Target, sulfurtransferase complex subunit TusB from Photobacterium: MLHIFTRSPFQSQAFSDAAAIISKNDSILLIQDAVIAATVEKSPIFQFHDAGVKIYLLAEDIVARGLQGKLRVDVNVVDYKGFVGLTVDNEAQMKWA

Starting nanobody and first baseline, numbered sequentially: QVQLQESGGGLVQPGGSLRLSCAASGRISGVFLMSWFRQAPGKEREFVAVAVFERGRTFYADSVQGRFTVSRDDAKNTVYLQMNSLKPEDTAVYYCAILAEENSGIFRTYWGQGTQVTVSA

Modelled complex:
């Protein structure tokens, strides 16, 4: 399953709520303000990264927020082609706002 | 249930144009993406274009950039692919795909049946 996050960890409890549901075979996609989660220390996404969950983020949303070079987690950066590919490869998706 | 129907395919000479339509029927809510893919005989299906509903943004594969334009009519739940300056390499079955909300917070990708585009050399 693909889990899509759209809100900043400073504005939402979505990452904490998702921790009970996300398994290591799932993937995470950060878009919009959720890309901020990859730029902060002690980010809630570290628990998923450490568990081996594949984490992606949309390059356009990093650029739009001036966060180039600020990533603190080893994540997979994708463009919109990669985003659409993820939605095709995962029949079911959950969107966390 | 959501059902997708592509139309507008056909035979065209190199340099010609076609306009594909993808009409969604059934109750649709929470559309997030509408995309076009294509598959030529003996090749894997490849991304062509996407319309992102939230911000009205569009993105294209490099091979079609500047020649193809995706647009949408939200009132009709329809997405279009305007294909200009067509080349024999564009010959393929074109598929519409939609990412839409099935249940509270759960989204699924729905596929159309495809429409054939043939560009004669």
């Amino acid at each position: 399953m693909l889990h899509i996050f759209t809100r900043s960890p400073f504005q939402s409890q979505a990452f904490s709520d998702a921790a009970a549901i996300i398994s290591k075979n799932d993937s995470i996609l950060l878009i919009q303000d959720a890309v901020i989660a990859a730029t902060v220390e002690k980010s809630p996404i570290f628990q998923f990264h450490d568990a081996g969950v594949k984490i992606y983020l949309l390059a356009e949303d990093i650029v739009a927020r001036g966060l180039q070079g600020k990533l603190r987690v080893d994540v997979n950066v994708v463009d919109y082609k990669g985003f659409v590919g993820l939605t095709v490869d995962n029949e079911a998706q959950m969107k966390w706002a | 249930q959501v059902q997708l129907q592509e139309s507008g395919g056909g035979l065209v000479q190199p340099g010609g144009s076609l306009r594909l339509s993808c009409a969604a029927s059934g109750r649709i809510s929470g559309v997030f993406l509408m995309s076009w893919f294509r598959q030529a005989p003996g090749k894997e299906r490849e991304f062509v274009a996407v319309a992102v509903f939230e911000r009205g943004r569009t993105f294209y594969a490099d091979s079609v950039q500047g020649r193809f334009t995706v647009s949408r009519d939200d009132a009709k739940n329809t997405v279009y692919l305007q294909m200009n300056s067509l080349k024999p390499e564009d010959t393929a079955v074109y598929y519409c795909a939609i990412l839409a909300e099935e249940n509270s917070g759960i989204f699924r990708t729905y596929w159309g049946q495809g429409t054939q585009v043939t560009v004669s050399a």

All structures and binding outcomes here come from prediction rather than measurement.

## Variant 1

Q: Binder Arg57 forms a salt bridge with target Glu60, Leu99 rests on target Thr87, and Arg108 grazes target Glu91 and Ala92. Does binding rise after Arg57His, Leu99Tyr and Arg108Trp?

A: No, predicted binding falls. No reliable pose emerges to explain why.

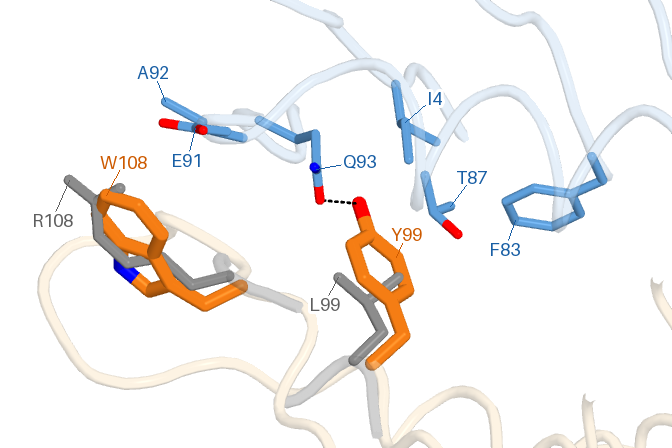
Leu99Tyr and Arg108Trp near target Thr87 and Glu91, with old side chains gray, new ones orange and target residues blue. Here and below, any dashes link polar atoms that lie close in one sampled model; the text goes by what most predictions agree on, which may be fewer bonds.

## Variant 2

Q: Could you check whether Leu99Phe alone, against target Thr87, gives TusB a stronger partner?

A: No, an equivalent one is predicted, so the baseline stays. The ring also reaches target Ile4 and Gln93, without evident benefit.

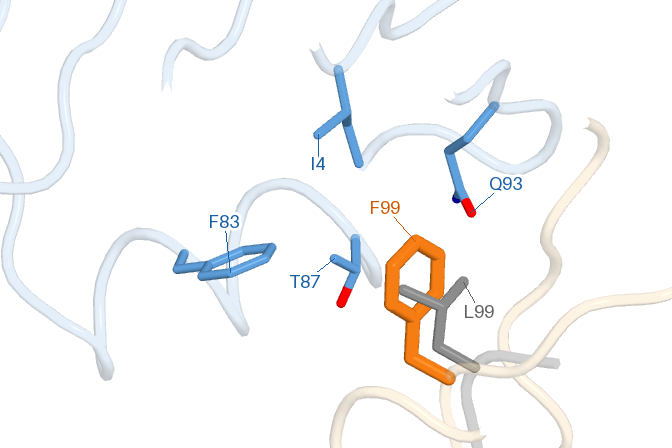
Leu99Phe near target Ile4, Thr87 and Gln93.

## Variant 3

Q: Binder Glu54 hydrogen-bonds to target Gln32. Does Glu54Thr improve recognition?

A: No, modelled recognition worsens. Threonine may be too short to reach Gln32, but the pose is too uncertain to tell.

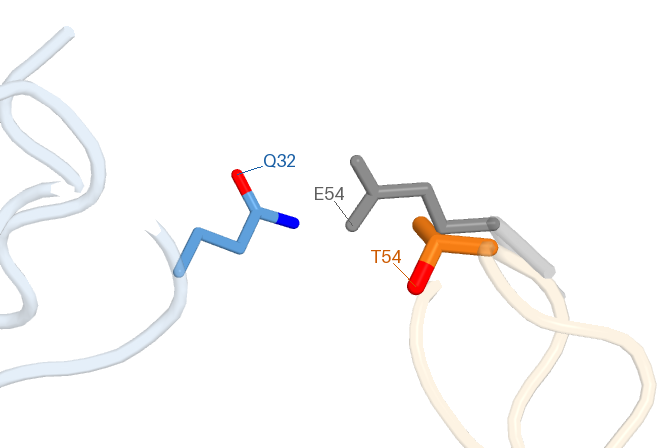
Glu54Thr near target Gln32.

## Variant 4

Q: Binder Leu33 and Val52 meet target Phe83 and Tyr80 respectively, while Arg108 makes little contact. Does binding rise after Leu33Ala, Val52Ile and Arg108Tyr?

A: No, computed binding falls. Without a dependable pose, lost packing at position 33 is only a guess.

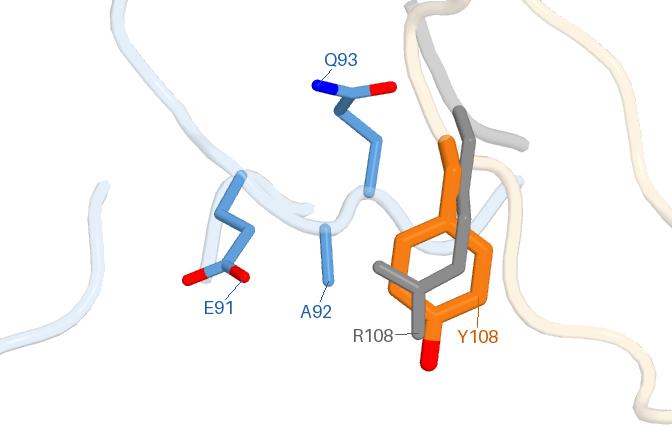
Arg108Tyr near target Glu91, Ala92 and Gln93.

## Variant 5

Q: Binder Phe32 nestles against target Ile31, Phe83 and Lys95. Does Phe32Trp make a stronger partner?

A: Yes, a stronger one is predicted, and it becomes the baseline. Tryptophan keeps those contacts and adds target Ile4, probably filling this largely hydrophobic patch better, although binder Glu54 loses its hydrogen bond.

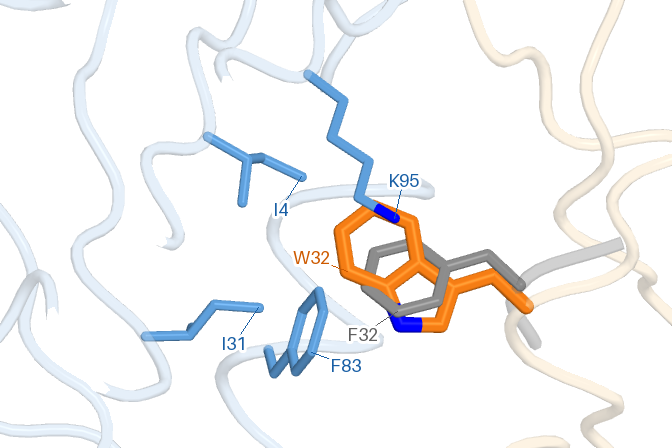
Phe32Trp near target Ile4, Ile31, Phe83 and Lys95.

## Variant 6

Q: Binder Val50, Val52 and Phe107 touch target Val84, Tyr80 and Lys95 respectively, and Phe107 pairs backbones with target Gln93. Do Val50Phe, Val52Asp and Phe107Gln improve recognition?

A: No, predicted recognition worsens sharply. Phe50 adds target Tyr80 and Phe83, and Gln107 keeps the pairing, but Asp52 loses steady contact and binder Trp32 leaves Phe83. Crowding, or a charge in a hydrophobic spot, may be responsible.

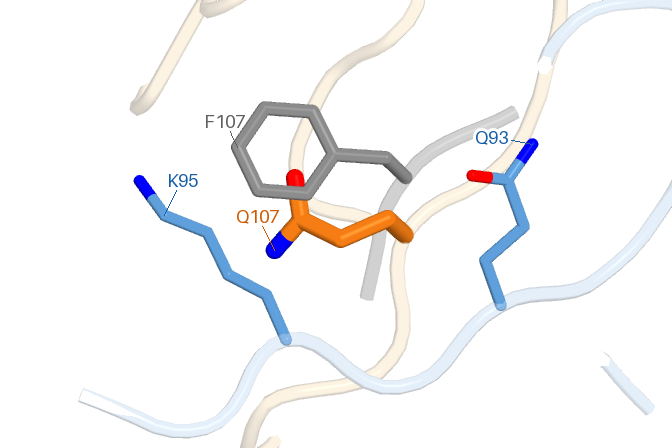
Phe107Gln near target Gln93 and Lys95.

## Variant 7

Q: Binder Ser35 brushes target Val84, Phe107 pairs with target Gln93, and Thr109 hydrogen-bonds to target Thr87's backbone. Does binding rise after Ser35Gln, Phe107Ile and Thr109Ser?

A: No, expected binding falls steeply. The nanobody cannot be placed reliably, leaving the cause open.

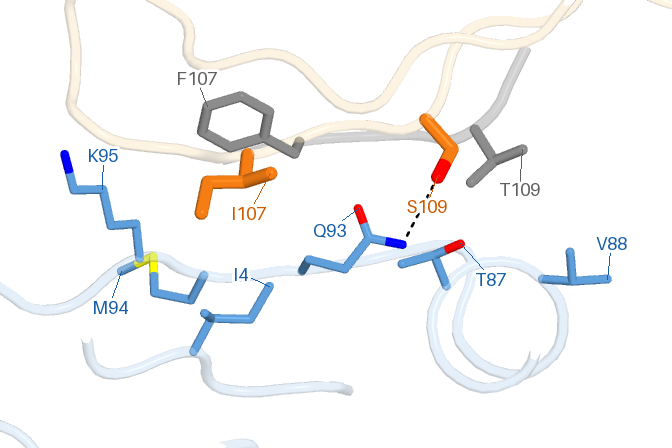
Phe107Ile and Thr109Ser near target Thr87, Gln93 and Lys95.

## Variant 8

Q: Binder Leu33 lies against target Phe83 and Val84. Can you tell whether Leu33Tyr gives a stronger partner?

A: Yes, its predicted binding is stronger, making it the baseline. Tyrosine packs against target Val84 and Thr87 and hydrogen-bonds to the latter. The ring's greater reach plausibly helps.

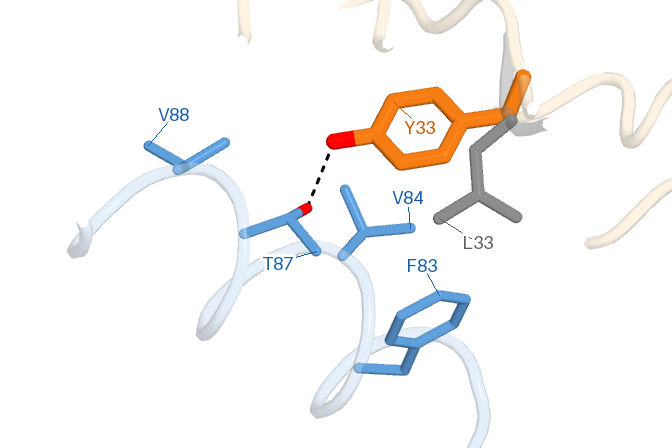
Leu33Tyr near target Phe83, Val84 and Thr87.

## Variant 9

Q: Binder Gly56 has no lasting contact, while Gly105 and Phe107 pair backbones with target Lys95 and Gln93. Do Gly56Asn, Gly105Thr and Phe107Gln improve recognition?

A: Yes, modelled recognition improves, and all three are kept. Both pairings persist and Asn56 stays clear. Binder Arg55 gains a salt bridge to target Glu60 and contacts with target Tyr80, while Arg108 loosens. Threonine may stiffen the CDR3 loop, but no substitution is isolated.

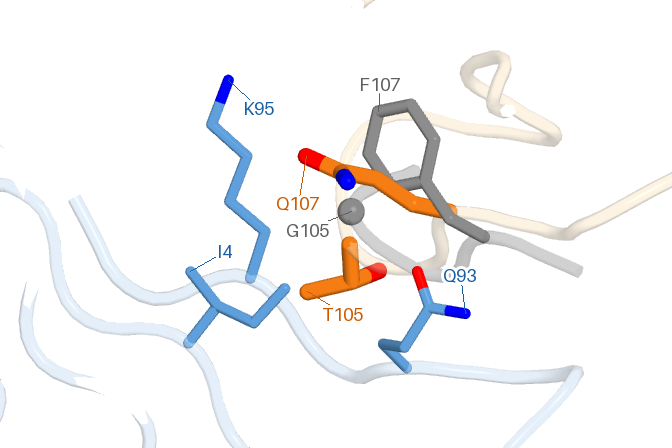
Phe107Gln and Gly105Thr near target Gln93 and Lys95.

## Variant 10

Q: Binder Tyr33 engages target Phe83, Val84 and Thr87; Arg55 holds target Glu60, Asp61 and Tyr80; Arg108 is peripheral. Does binding rise after Tyr33Ala, Arg55Ile and Arg108His?

A: No, computed binding drops sharply. Ala33 loses contact and Ile55 keeps only Tyr80. The missing packing and salt bridges probably outweigh His108's closer hold on target Glu91 and Ala92.

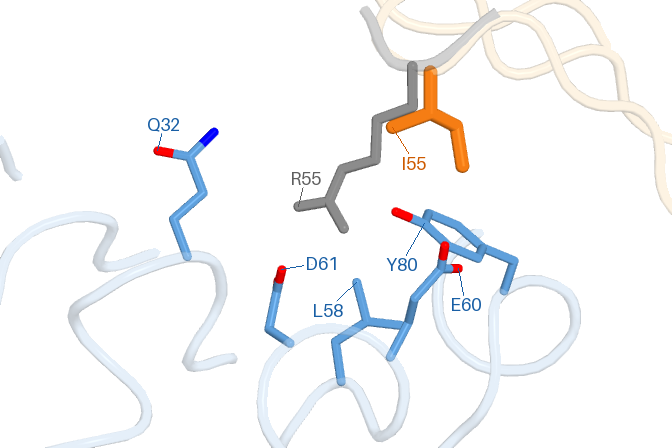
Arg55Ile near target Glu60, Asp61 and Tyr80.

## Variant 11

Q: Binder Thr109 hydrogen-bonds to target Thr87, Glu91 and Gln93. Would Thr109Val give a stronger partner?

A: No, an equivalent one is predicted, so threonine stays. Similarly shaped valine keeps the backbone bond to Glu91 and leans on Thr87, suggesting the hydroxyl is dispensable.

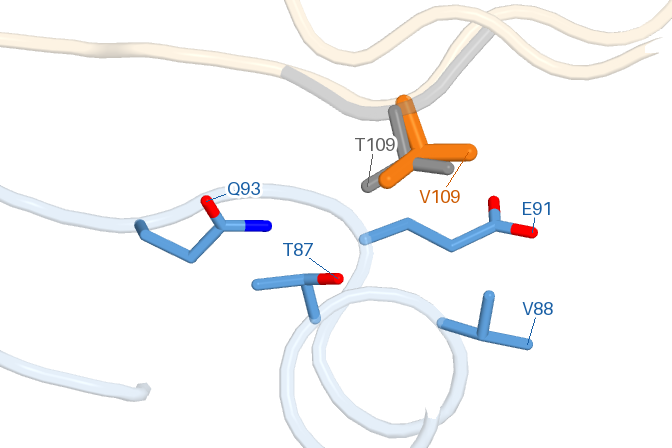
Thr109Val near target Thr87, Glu91 and Gln93.

## Variant 12

Q: Binder Phe59 and Leu99 meet target Tyr80 and Thr87, while Arg108 skims the surface. Do Phe59Leu, Leu99Phe and Arg108Phe improve recognition?

A: No, predicted recognition is far worse. Leu59 keeps Tyr80, Phe99 reaches further and Phe108 stays peripheral, but CDR3 loses packing on target Met94 and Lys95 and a backbone bond to target Glu91. Since Leu99Phe alone is neutral in variant 2, the combination may unsettle this loop.

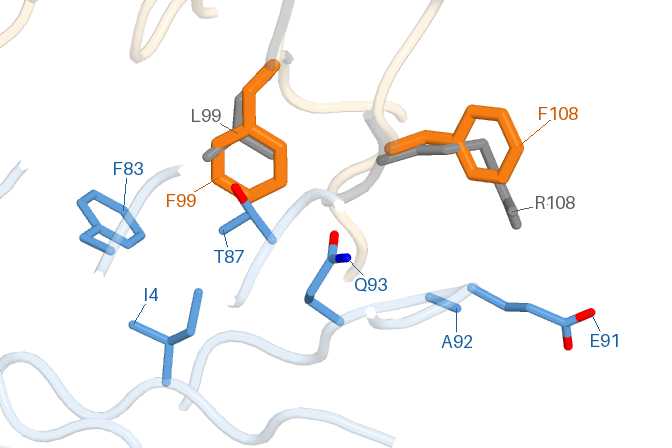
Leu99Phe and Arg108Phe near target Phe83, Thr87 and Glu91.

## Variant 13

Q: Binder Ile28 lacks steady contact, Tyr33 hydrogen-bonds to target Thr87, and Ile106 touches target Met94. Does binding rise after Ile28Phe, Tyr33Phe and Ile106Phe?

A: Yes, predicted binding rises, giving a new baseline. Phe28 stays clear, and Phe33 keeps target Phe83 and Val84 without the hydrogen bond. Phe106 may suit Met94, since aromatic rings pack well against methionine, but the contacts do not explain the gain.

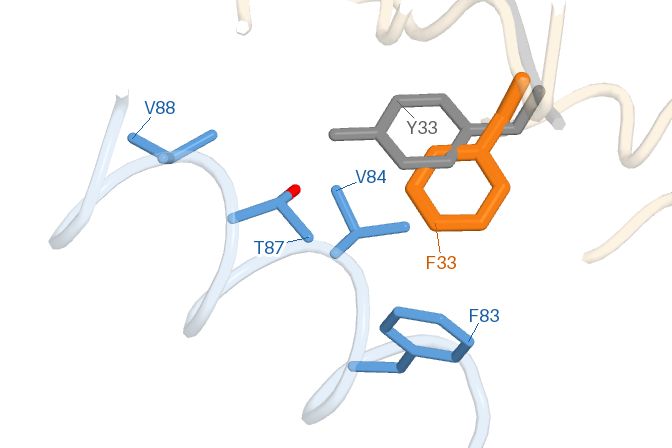
Tyr33Phe near target Phe83, Val84 and Thr87.

## Variant 14

Q: Binder Phe33 covers target Phe83 and Val84, Val52 meets target Tyr80, and Ser104 grazes target Lys95. Could Phe33Tyr, Val52Ile and Ser104Glu make a stronger partner?

A: No, modelled binding is comparable, and the baseline stands. Tyr33 regains its bond to target Thr87, while the other two keep their predecessors' contacts, suggesting that bond adds little.

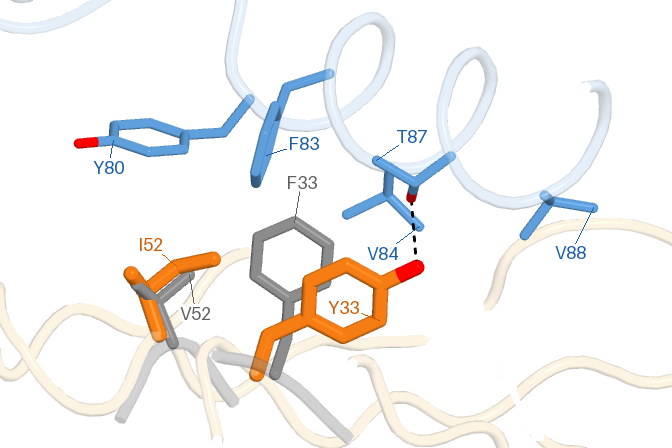
Phe33Tyr and Val52Ile near target Tyr80, Phe83 and Thr87.

## Variant 15

Q: Binder Glu101 forms a salt bridge with target Lys95, Arg108 is peripheral, and Thr109 bonds to target Thr87, Glu91 and Gln93. Do Glu101Asp, Arg108Tyr and Thr109Tyr improve recognition?

A: No, computed recognition worsens greatly. Asp101 keeps the bridge and Tyr108 meets target Ala92, but Tyr109 lies on target Thr87 and Val88, losing the Glu91 and Gln93 bonds. Its bulk may displace the backbone.

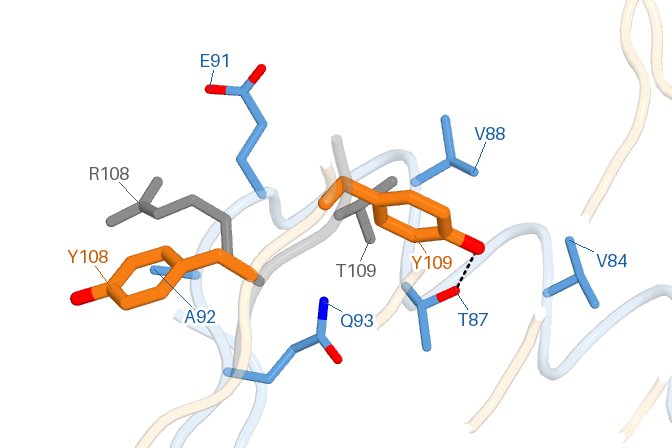
Thr109Tyr and Arg108Tyr near target Thr87, Val88 and Ala92.

## Variant 16

Q: Binder Val52 rests against target Tyr80. Does binding rise after Val52Ile alone?

A: No, predicted binding stays flat, and valine remains. Isoleucine touches the same ring, so its extra carbon apparently adds little.

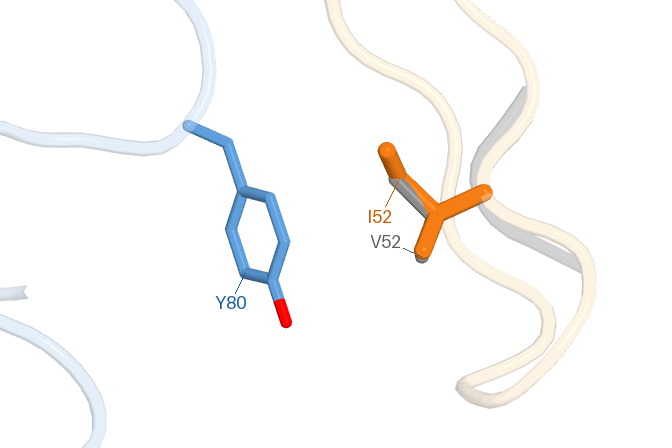
Val52Ile near target Tyr80.

## Variant 17

Q: Binder Arg57 forms a salt bridge with target Glu60. Could you check whether Arg57Lys gives a stronger partner?

A: No, an equivalent one is expected, and arginine stays. Lysine preserves the bridge, suggesting either positive side chain serves.

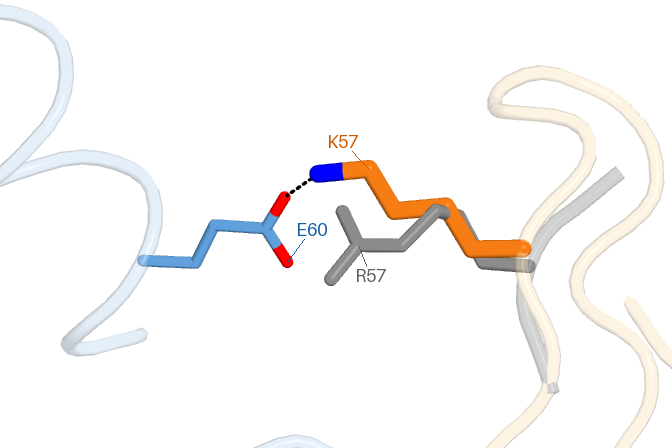
Arg57Lys near target Glu60.

## Variant 18

Q: Binder Leu99 and Phe106 pack against target Thr87 and Met94, while Ser104 brushes target Lys95. Do Leu99Ile, Ser104Gly and Phe106Asp improve recognition?

A: No, modelled recognition is much worse. Ile99 and Gly104 keep similar contacts, but Asp106 hardly reaches Met94, making lost hydrophobic packing a plausible cause.

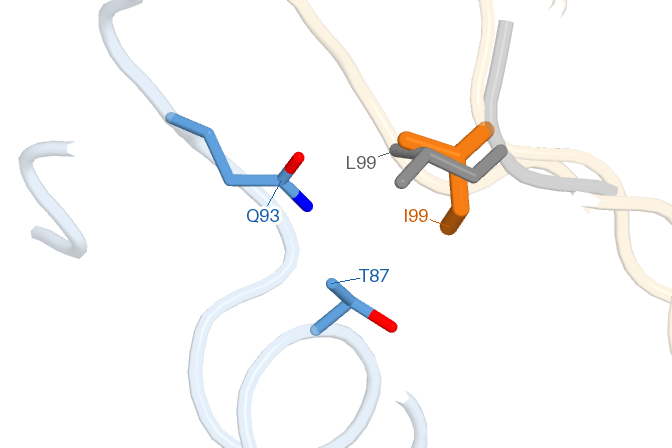
Leu99Ile near target Thr87 and Gln93.

## The resulting design

Variant 13 is the best overall, with a confidently modelled interface and far better predicted binding than the start. It carries Ile28Phe, Phe32Trp, Leu33Phe, Gly56Asn, Gly105Thr, Ile106Phe and Phe107Gln.

Final sequence: QVQLQESGGGLVQPGGSLRLSCAASGRFSGVWFMSWFRQAPGKEREFVAVAVFERNRTFYADSVQGRFTVSRDDAKNTVYLQMNSLKPEDTAVYYCAILAEENSTFQRTYWGQGTQVTVSA

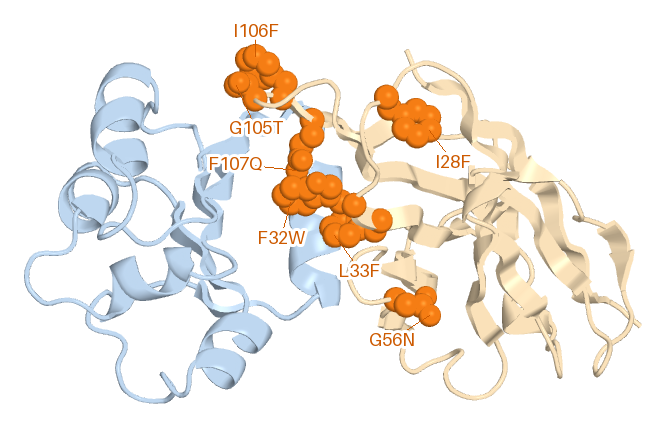
The final complex, with the target pale blue, the binder pale orange and changed side chains as orange spheres.

The predictions favor aromatic residues in CDR1: tryptophan at binder position 32, against target Ile4, Ile31, Phe83 and Lys95, and phenylalanine or tyrosine at 33, over target Phe83 and Val84. Hydrophobic binder residues at 37, 47, 50, 52, 59, 99 and 111 cover the target's helical surface from Tyr80 to Val88, and a positive side chain at 57 meets target Glu60.

In CDR3, they favor backbone pairing of binder 105, 107 and 109 with target Lys95, Gln93 and Glu91, a hydrophobic residue at 106 against target Met94, and compact threonine or valine at 109.

They disfavor threonine at binder 54. Alanine at 33, aspartate at 52 or 106, and bulky rings at 50 or 109 also look best avoided, although that evidence comes only from combined substitutions.